Side-chain preferences of an antibody Fv designed against a Paraburkholderia antitoxin domain

The starting design was an antibody Fv modeled against an antitoxin Xre/MbcA/ParS-like toxin-binding domain-containing protein from Paraburkholderia. All structures and binding outcomes described here were estimated by computation, and none was measured.

Target sequence: MAGLENYYAGDESWDNLEKLALKEYKDVPEVREISARLGENLGLACVIYATIGCGGAEWLDQKVPVLDDLRPLDCINDPVLIKRLREALMRFPV

Starting design: VH: EVQLVESGGGLVQPGGSLRLSCAASGFTLSTGATSWVRQAPGKGLEWVSVISLWRGTYYADSVKGRFTISRHNSKNTLYLQMNSLRAEDTAVYYCARSSGFEIVWGQGTTVTVSS VL: DIVMTQSPSFLSASVGDRVTITCRASQGIGIWVAWYQQKPGKAPKLLIYAADILQSGVPSRFSGSGSGTEFTLTISSLQPEDFATYYCQQHYRGSPATFGQGTKLEIK

Co-folded model of the target and the binder:
């Protein structure tokens, strides 16, 4: 199967989610830690917290099957892999 | 330990009301997506309602206007207020939480709507 | 709403058989299908997410495939503990989750 980045819903969908996550979570203490580890990316940090919840900072170092066993931190500096991470964060079963 | 525990099911007459609760432990309900899914006796799964950042609150057409989902963060508890109950609402009601590509399910609580 | 249609509704197979269950979506949904196993009296269990991602702890004999409107769940070598009902469920963006009607698998 082609990588998850090939199903990326697009920047408009991401930007809408990011705006909602920023409004809700920008002041949560763990979000600041996640943001720092992402190179001061507060928007992405808020979406990760919205998705993962408590423990999101630790999650950044974990291999994730839907990312083809890459870590979230492996995805943030590659323009293709960031789309993989973003798409994964936009999809939940149930 | 991550857990969801439903309660509040029971026998109710048509037209009645009932409030289901889903208490979470081991994680917070303020993140992820949390849903009610029901299963009528001998039938398949039917999604009922969700509360999440992606969609806010949303309801299946079969319950829209009669059921209200809510979340109380200080109690770490999800609720389903069910009004104007009908016989076809008879089912086991599960709460389910989707987070980090995992799903946690409760054990279910049974609602019976009968004269 | 996106309608998910499973086939067959009922399936009887022997231990060791290869079993395939199919799910068809009423519109294109990319890869956004999950598969669940449910045993009597228990909550459903997620097996497969995003068409082909196997959940942790799920045996490798389970696999998923498909995109667009047609999706399959395959059990490569059926085991006695695989007696259950199986559901597909779409998790496409901007739409409420909907389940297929289920496939009851008997092992004979």
């Amino acid at each position: 199967m082609a990588g998850l980045e090939n199903y990326y819903a697009g920047d408009e969908s991401w930007d809408n989610l990011e705006k909602l996550a920023l409004k809700e979570y920008k002041d949560v203490p763990e979000v600041r830690e996640i943001s720092a580890r992402l190179g001061e990316n507060l928007g992405l940090a808020c979406v990760i917290y919205a998705t993962i919840g408590c423990g999101g900072a630790e999650w950044l170092d974990q291999k994730v099957p839907v990312l083809d066993d890459l870590r979230p931190l492996d995805c943030i500096n590659d323009p293709v892999l960031i789309k993989r991470l973003r798409e994964a964060l936009m999809r939940f079963p149930v | 330990e991550v857990q969801l525990v439903e309660s509040g099911g029971g026998l109710v007459q048509p037209g009645g009301s009932l409030r289901l609760s889903c208490a979470a432990s081991g994680f917070t309900l303020s993140t992820g997506a949390t849903s009610w899914v029901r299963q009528a006796p001998g039938k398949g799964l039917e999604w009922v309602s969700v509360i999440s950042l992606w969609r806010g609150t949303y309801y299946a057409d079969s319950v829209k206007g009669r059921f209200t989902i809510s979340r109380h963060n200080s109690k770490n508890t999800l609720y389903l207020q069910m009004n104007s109950l009908r016989a076809e609402d008879t089912a086991v009601y599960y709460c389910a939480r989707s987070s980090g590509f995992e799903i946690v399910w409760g054990q279910g609580t049974t609602v019976t709507v009968s004269s | 709403d996106i309608v998910m249609t499973q086939s067959p509704s009922f399936l009887s197979a022997s231990v060791g058989d290869r079993v395939t269950i199919t799910c068809r979506a009423s519109q294109g949904i990319g890869i956004w299908v999950a598969w669940y196993q449910q045993k009597p009296g228990k909550a459903p269990k997620l097996l497969i997410y995003a068409a082909d991602i196997l959940q942790s702890g799920v045996p490798s004999r389970f696999s998923g495939s498909g995109s667009g409107t047609e999706f399959t769940l395959t059990i490569s070598s059926l085991q006695p503990e695989d007696f259950a009902t199986y559901y597909c469920q779409q998790h496409y963006r901007g739409s409420p989750a909907t389940f297929g009607q289920g496939t009851k698998l008997e092992i004979k």

Numbering runs sequentially along each chain, without an antibody scheme. H: and L: mark the binder's heavy and light chains, and unprefixed residues belong to the target.

CDR-H1 and CDR-H2 lay against the helices bearing L17 to Y25 and Y49 to T51. CDR-H3 hydrogen-bonded to the backbone of T51, I52 and P93, while CDR-L1 met L4, Y7 and E87. The target's C-terminal tail, R91 to V94, sat between the two chains.

The first mutant, L:G30K/L:S95D, changed positions in CDR-L1 and CDR-L3 that had no stable target contact. The modeled complex suggested tighter binding than in the starting design, and it became the parent sequence. L:K30 packed on Y7, despite bringing a like charge near R91, while L:D95 made no lasting contact and L:A97 left V94. The added packing may have helped, but neither substitution was tested alone.

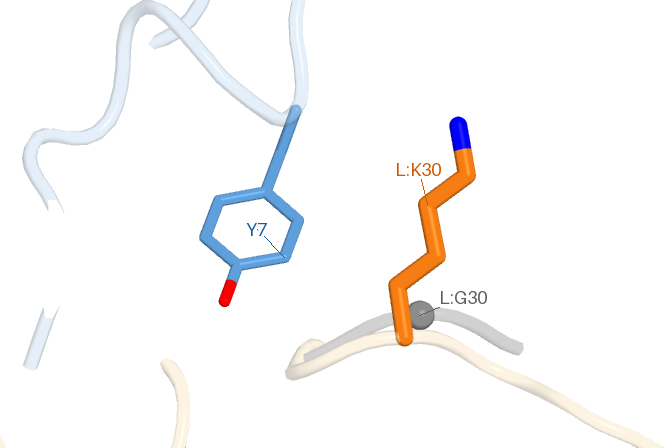
L:G30K beside Y7, with the old side chain in gray, the new one in orange and target residues in blue. Only one of the repeated predictions is pictured each time, with dashes for its possible hydrogen bonds; the text counts only contacts that most of the models share.

In H:F101L/L:R93S, the CDR-H3 phenylalanine had occupied a hydrophobic pocket of W59, V64, V66, A88 and F92, and the CDR-L3 arginine had only grazed R91. Predicted binding went down relative to the parent sequence. H:L101 retained only V66, and L:S93 had no stable contact. Leucine probably underfilled the pocket, although the serine may have contributed.

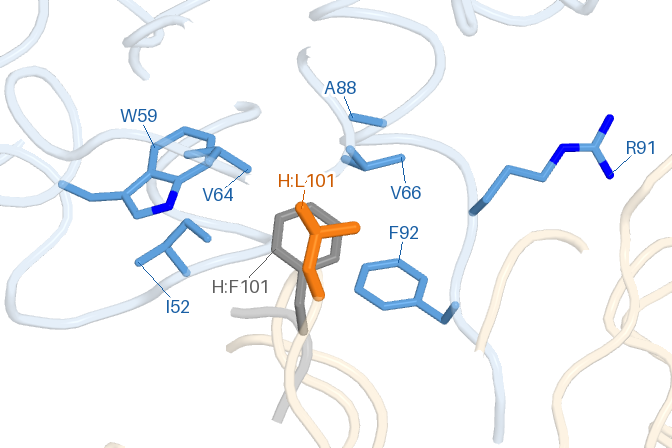
H:F101L among I52, W59, V64, V66, A88, R91 and F92.

H:R55T/L:A34G/L:A51P/L:D52I replaced an arginine hydrogen-bonded to the V94 backbone, an alanine brushing P93, a CDR-L2 alanine without stable contact and an aspartate resting on M1. With these substitutions, the binder was predicted to hold the target far less firmly. No reliable pose emerged. Threonine could hardly match arginine's reach, and proline might have distorted CDR-L2, but the causes could not be separated.

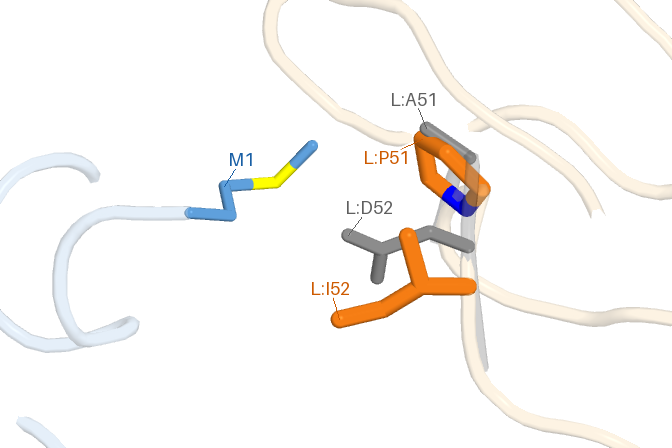
L:D52I and L:A51P near M1, overlaid on the parent's pose.

H:S98T/H:S99N/H:I103N/L:K30G altered three CDR-H3 residues and reverted the lysine on Y7. H:S98 had hydrogen-bonded to the backbone of P93 and H:S99 to that of T51 and I52, while H:I103 had packed on P93 and V94. Once these changes were introduced, the modeled interaction weakened greatly, and the binder's placement became uncertain. Larger side chains may not have fitted the serine sites, and asparagine would have been a poor partner for the nonpolar tail.

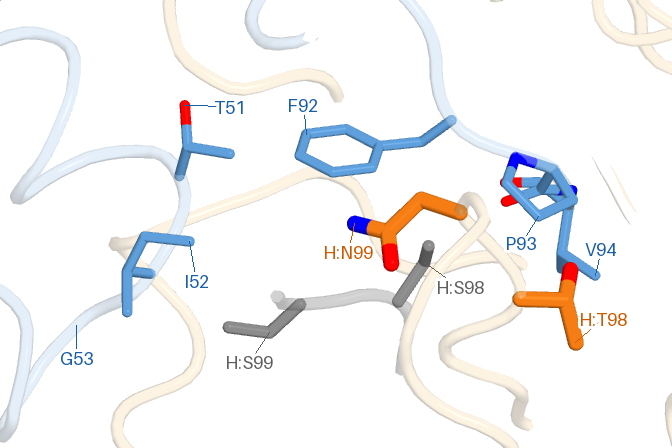
H:S99N and H:S98T on the parent's pose, with T51, I52, G53, F92, P93 and V94.

L:W32I removed a CDR-L1 tryptophan that spanned L4, E87 and R91. For this variant, binding was predicted to deteriorate. Isoleucine kept only a marginal contact with R91, suggesting that the broad indole ring was needed to bridge the N-terminal helix and the C-terminal region.

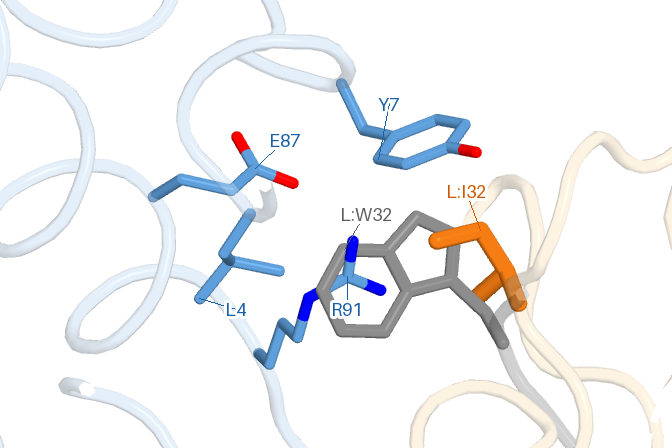
L:W32I with L4, Y7, E87 and R91.

H:A96I/H:F101L/L:I31V/L:Y92H changed an alanine just reaching V94, the pocket phenylalanine, an isoleucine on Y7 and a tyrosine on R91. The model suggested much looser binding and gave no dependable pose. Both mutants carrying H:F101L thus fared poorly, consistent with a preference for the ring, though crowding by H:I96 or the light-chain changes could also have mattered.

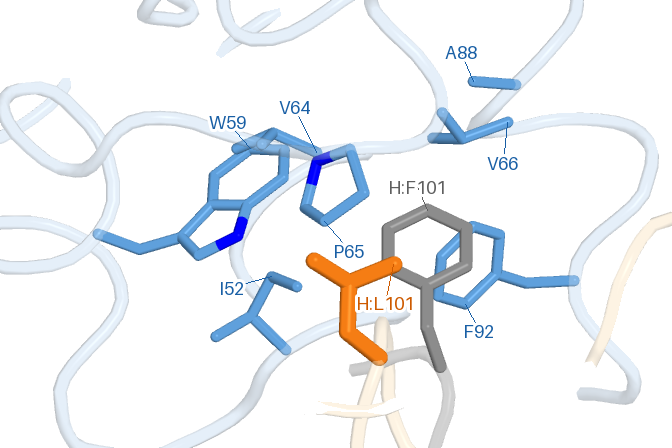
H:F101L with I52, W59, V64, P65, V66, A88 and F92.

In L:D52Q/L:R93Y, the aspartate had lain on M1 and the arginine at the edge of R91. Predicted binding fell. L:Q52 kept M1 and L:Y93 packed on R91, while H:F101 lost W59. These contacts did not clearly explain the decline, but neither serine nor tyrosine at L:93 had appeared in an improved mutant, despite removing a positive charge near R91.

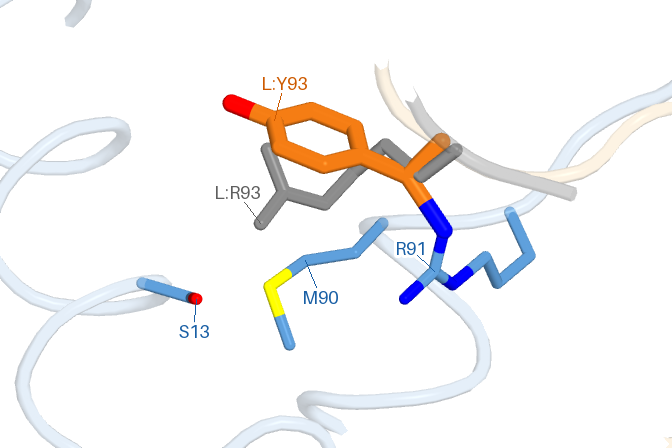
L:R93Y with S13, M90 and R91.

L:I31W enlarged the CDR-L1 residue that packed on Y7. With it, the binder held the target much less firmly in the prediction. The tryptophan reached both L4 and Y7, but L:W32 lost E87, H:W54 lost A50 and H:I103 lost P93. Losses across both chains suggested that the extra bulk had shifted the whole Fv.

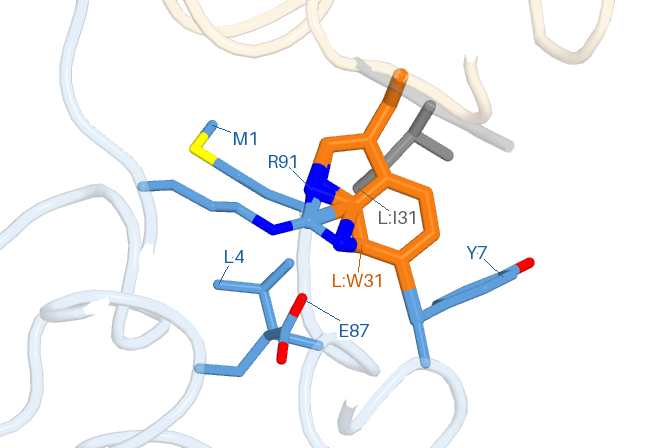
L:I31W with M1, L4, Y7, E87 and R91.

H:I103T/L:Y49F changed the isoleucine on P93 and V94 and a framework tyrosine on V66. Once both were introduced, the computed interaction weakened sharply, leaving no well-defined pose. As with the earlier asparagine, a polar residue at H:103 may have covered the tail poorly, but loss of the tyrosine hydroxyl could not be excluded as a cause.

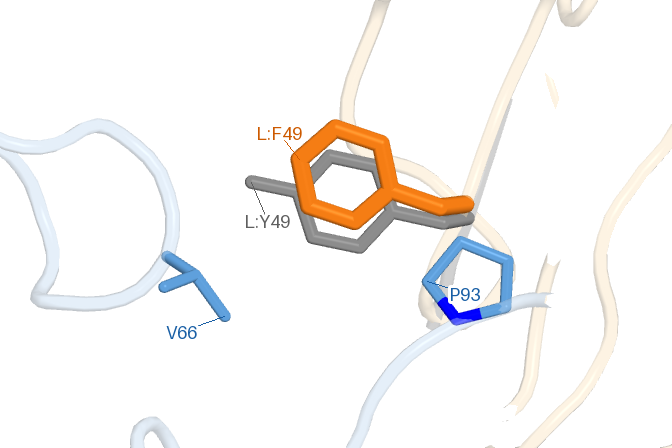
L:Y49F placed on the parent's pose, beside V66 and P93.

H:T31M replaced a CDR-H1 threonine nestled among Y25, Y49, A50 and G53. For this variant, predicted binding deteriorated severely, and the complex could not be modeled with confidence. The site probably accommodated a short, branched side chain but had no room for methionine.

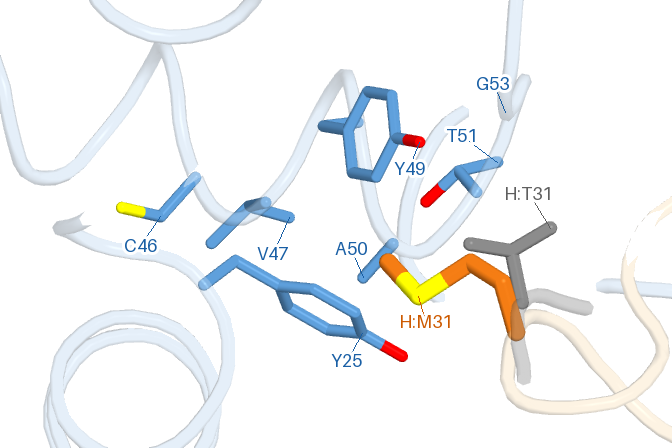
H:T31M superimposed on the parent's pose, with Y25, Y49, A50, G53 and neighboring residues.

L:H91Y changed a CDR-L3 histidine that packed on F92 and P93 and hydrogen-bonded to the F92 backbone. The modeled complex suggested much tighter binding, and this mutant became the parent sequence. Tyrosine gave up that bond but packed along R91, F92 and P93. Elsewhere, H:F101 gained I52, H:I103 gained F92 and L:W32 gained Y7, while H:W54 lost A50 and F92, and H:S98 lost its bond to P93. The larger ring apparently seated the tail better, outweighing the lost hydrogen bonds.

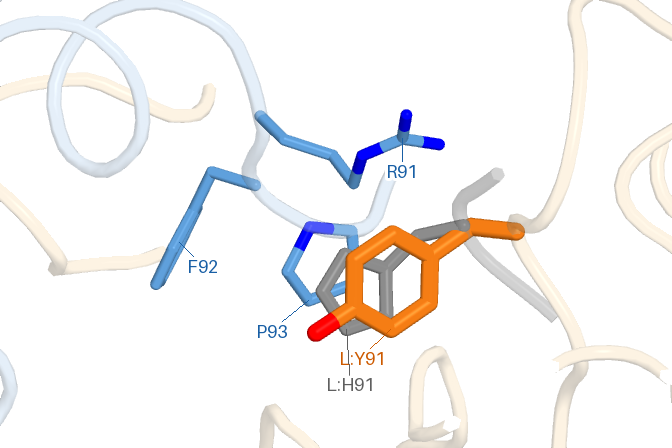
L:H91Y with R91, F92 and P93.

H:S99Y/H:F101W enlarged the serine bonded to T51 and I52 and the phenylalanine now touching I52, W59, A88 and F92. Predicted binding dropped steeply. H:W101 kept those partners and added V66, but H:Y99 exchanged its hydrogen bonds for packing on G53. H:S30 also lost its bond to Y25, and H:T31 moved from Y49 and A50 toward E24. The added bulk probably displaced CDR-H1, with the tyrosine the likelier cause.

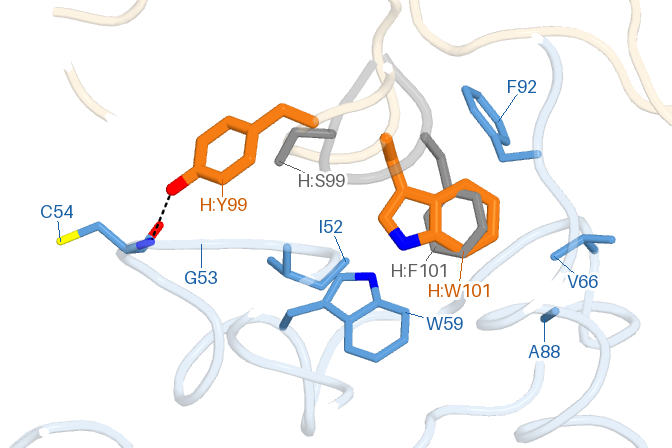
H:F101W and H:S99Y with I52, G53, W59, V66, A88 and F92.

H:S30N replaced a CDR-H1 serine whose backbone hydrogen-bonded to Y25. With asparagine, the binder was predicted to hold the target about as firmly, and the parent sequence was retained. The bond persisted, presumably because it did not involve the side chain.

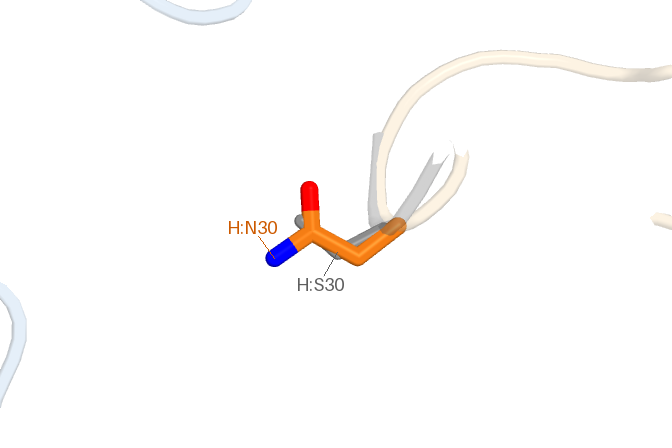
H:S30N, with no target residue near enough to be drawn.

L:Y49T/L:Y91K removed two tyrosines, one against V66, F92 and P93, the other against R91, F92 and P93. Once they were replaced, the predicted interaction weakened drastically, and no credible pose remained. The tail had probably lost its aromatic lining, and the lysine may also have been repelled by R91.

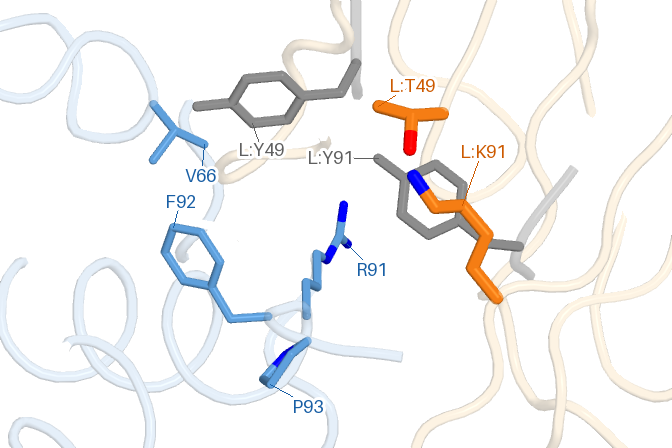
L:Y91K and L:Y49T laid onto the parent's pose, with V66, R91, F92 and P93.

H:S30D/H:W54L/L:K30D/L:G94E changed the serine bonded to Y25, a CDR-H2 tryptophan by then packing only on L17, the lysine on Y7 and a glycine without stable contact. For this variant, predicted binding improved, and it was carried forward. H:L54 packed on L17, A21 and A50, H:D30 and L:D30 kept their predecessors' contacts, and L:E94 made no stable one. H:S98 regained its bond to P93, while H:L53 left L20 and A21. Leucine may have fitted better between the helices, and the added negative charge may have suited R91, but neither effect was isolated.

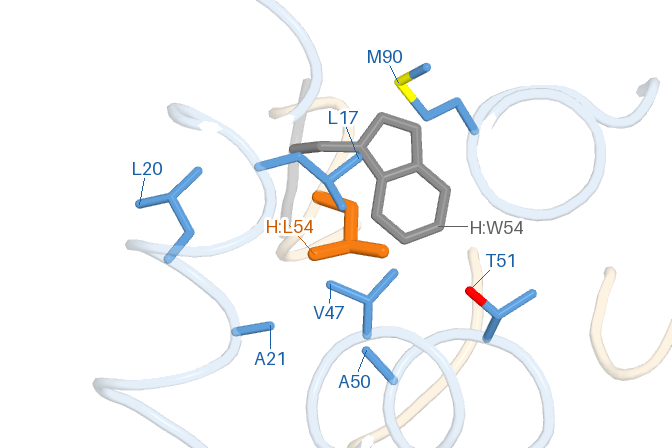
H:W54L with L17, L20, A21, V47, A50, T51 and M90.

This mutant was the best overall, with a confidently modeled interface and much stronger predicted binding than the starting design. It differed from the start by H:S30D/H:W54L/L:G30D/L:H91Y/L:G94E/L:S95D.

Final design: VH: EVQLVESGGGLVQPGGSLRLSCAASGFTLDTGATSWVRQAPGKGLEWVSVISLLRGTYYADSVKGRFTISRHNSKNTLYLQMNSLRAEDTAVYYCARSSGFEIVWGQGTTVTVSS VL: DIVMTQSPSFLSASVGDRVTITCRASQGIDIWVAWYQQKPGKAPKLLIYAADILQSGVPSRFSGSGSGTEFTLTISSLQPEDFATYYCQQYYREDPATFGQGTKLEIK

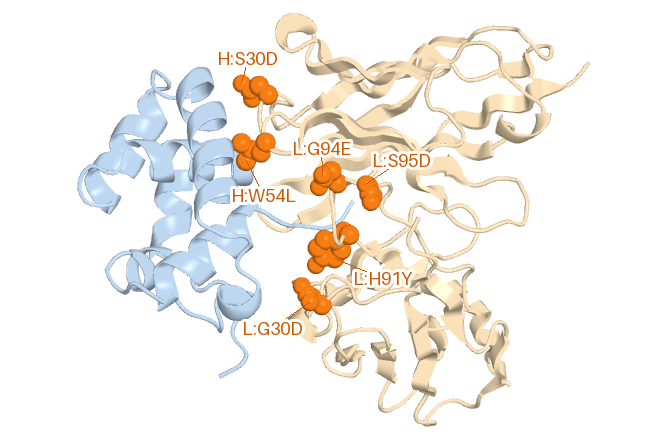
The final complex, with the target in pale blue, the binder in pale orange and the substituted side chains as orange spheres.

Overall, the predictions favored a binder that enclosed the R91 to V94 tail in aromatic and nonpolar side chains. Single substitutions supported tyrosine at L:91 along the tail, tryptophan at L:32 across L4, E87 and R91, and compact residues at H:31 near A50 and L:31 on Y7. Combined substitutions pointed less firmly to isoleucine at H:103, tyrosine at L:49, phenylalanine at H:101 in the W59 pocket, leucine at H:54, and serines at H:98 and H:99 for bonding to the target's backbone. H:30 tolerated several small polar residues, and L:30 reached Y7 with either charge. The predictions disfavored extra bulk at H:31, L:31 and probably H:99, as well as smaller or more polar replacements for the residues lining the tail and the pocket.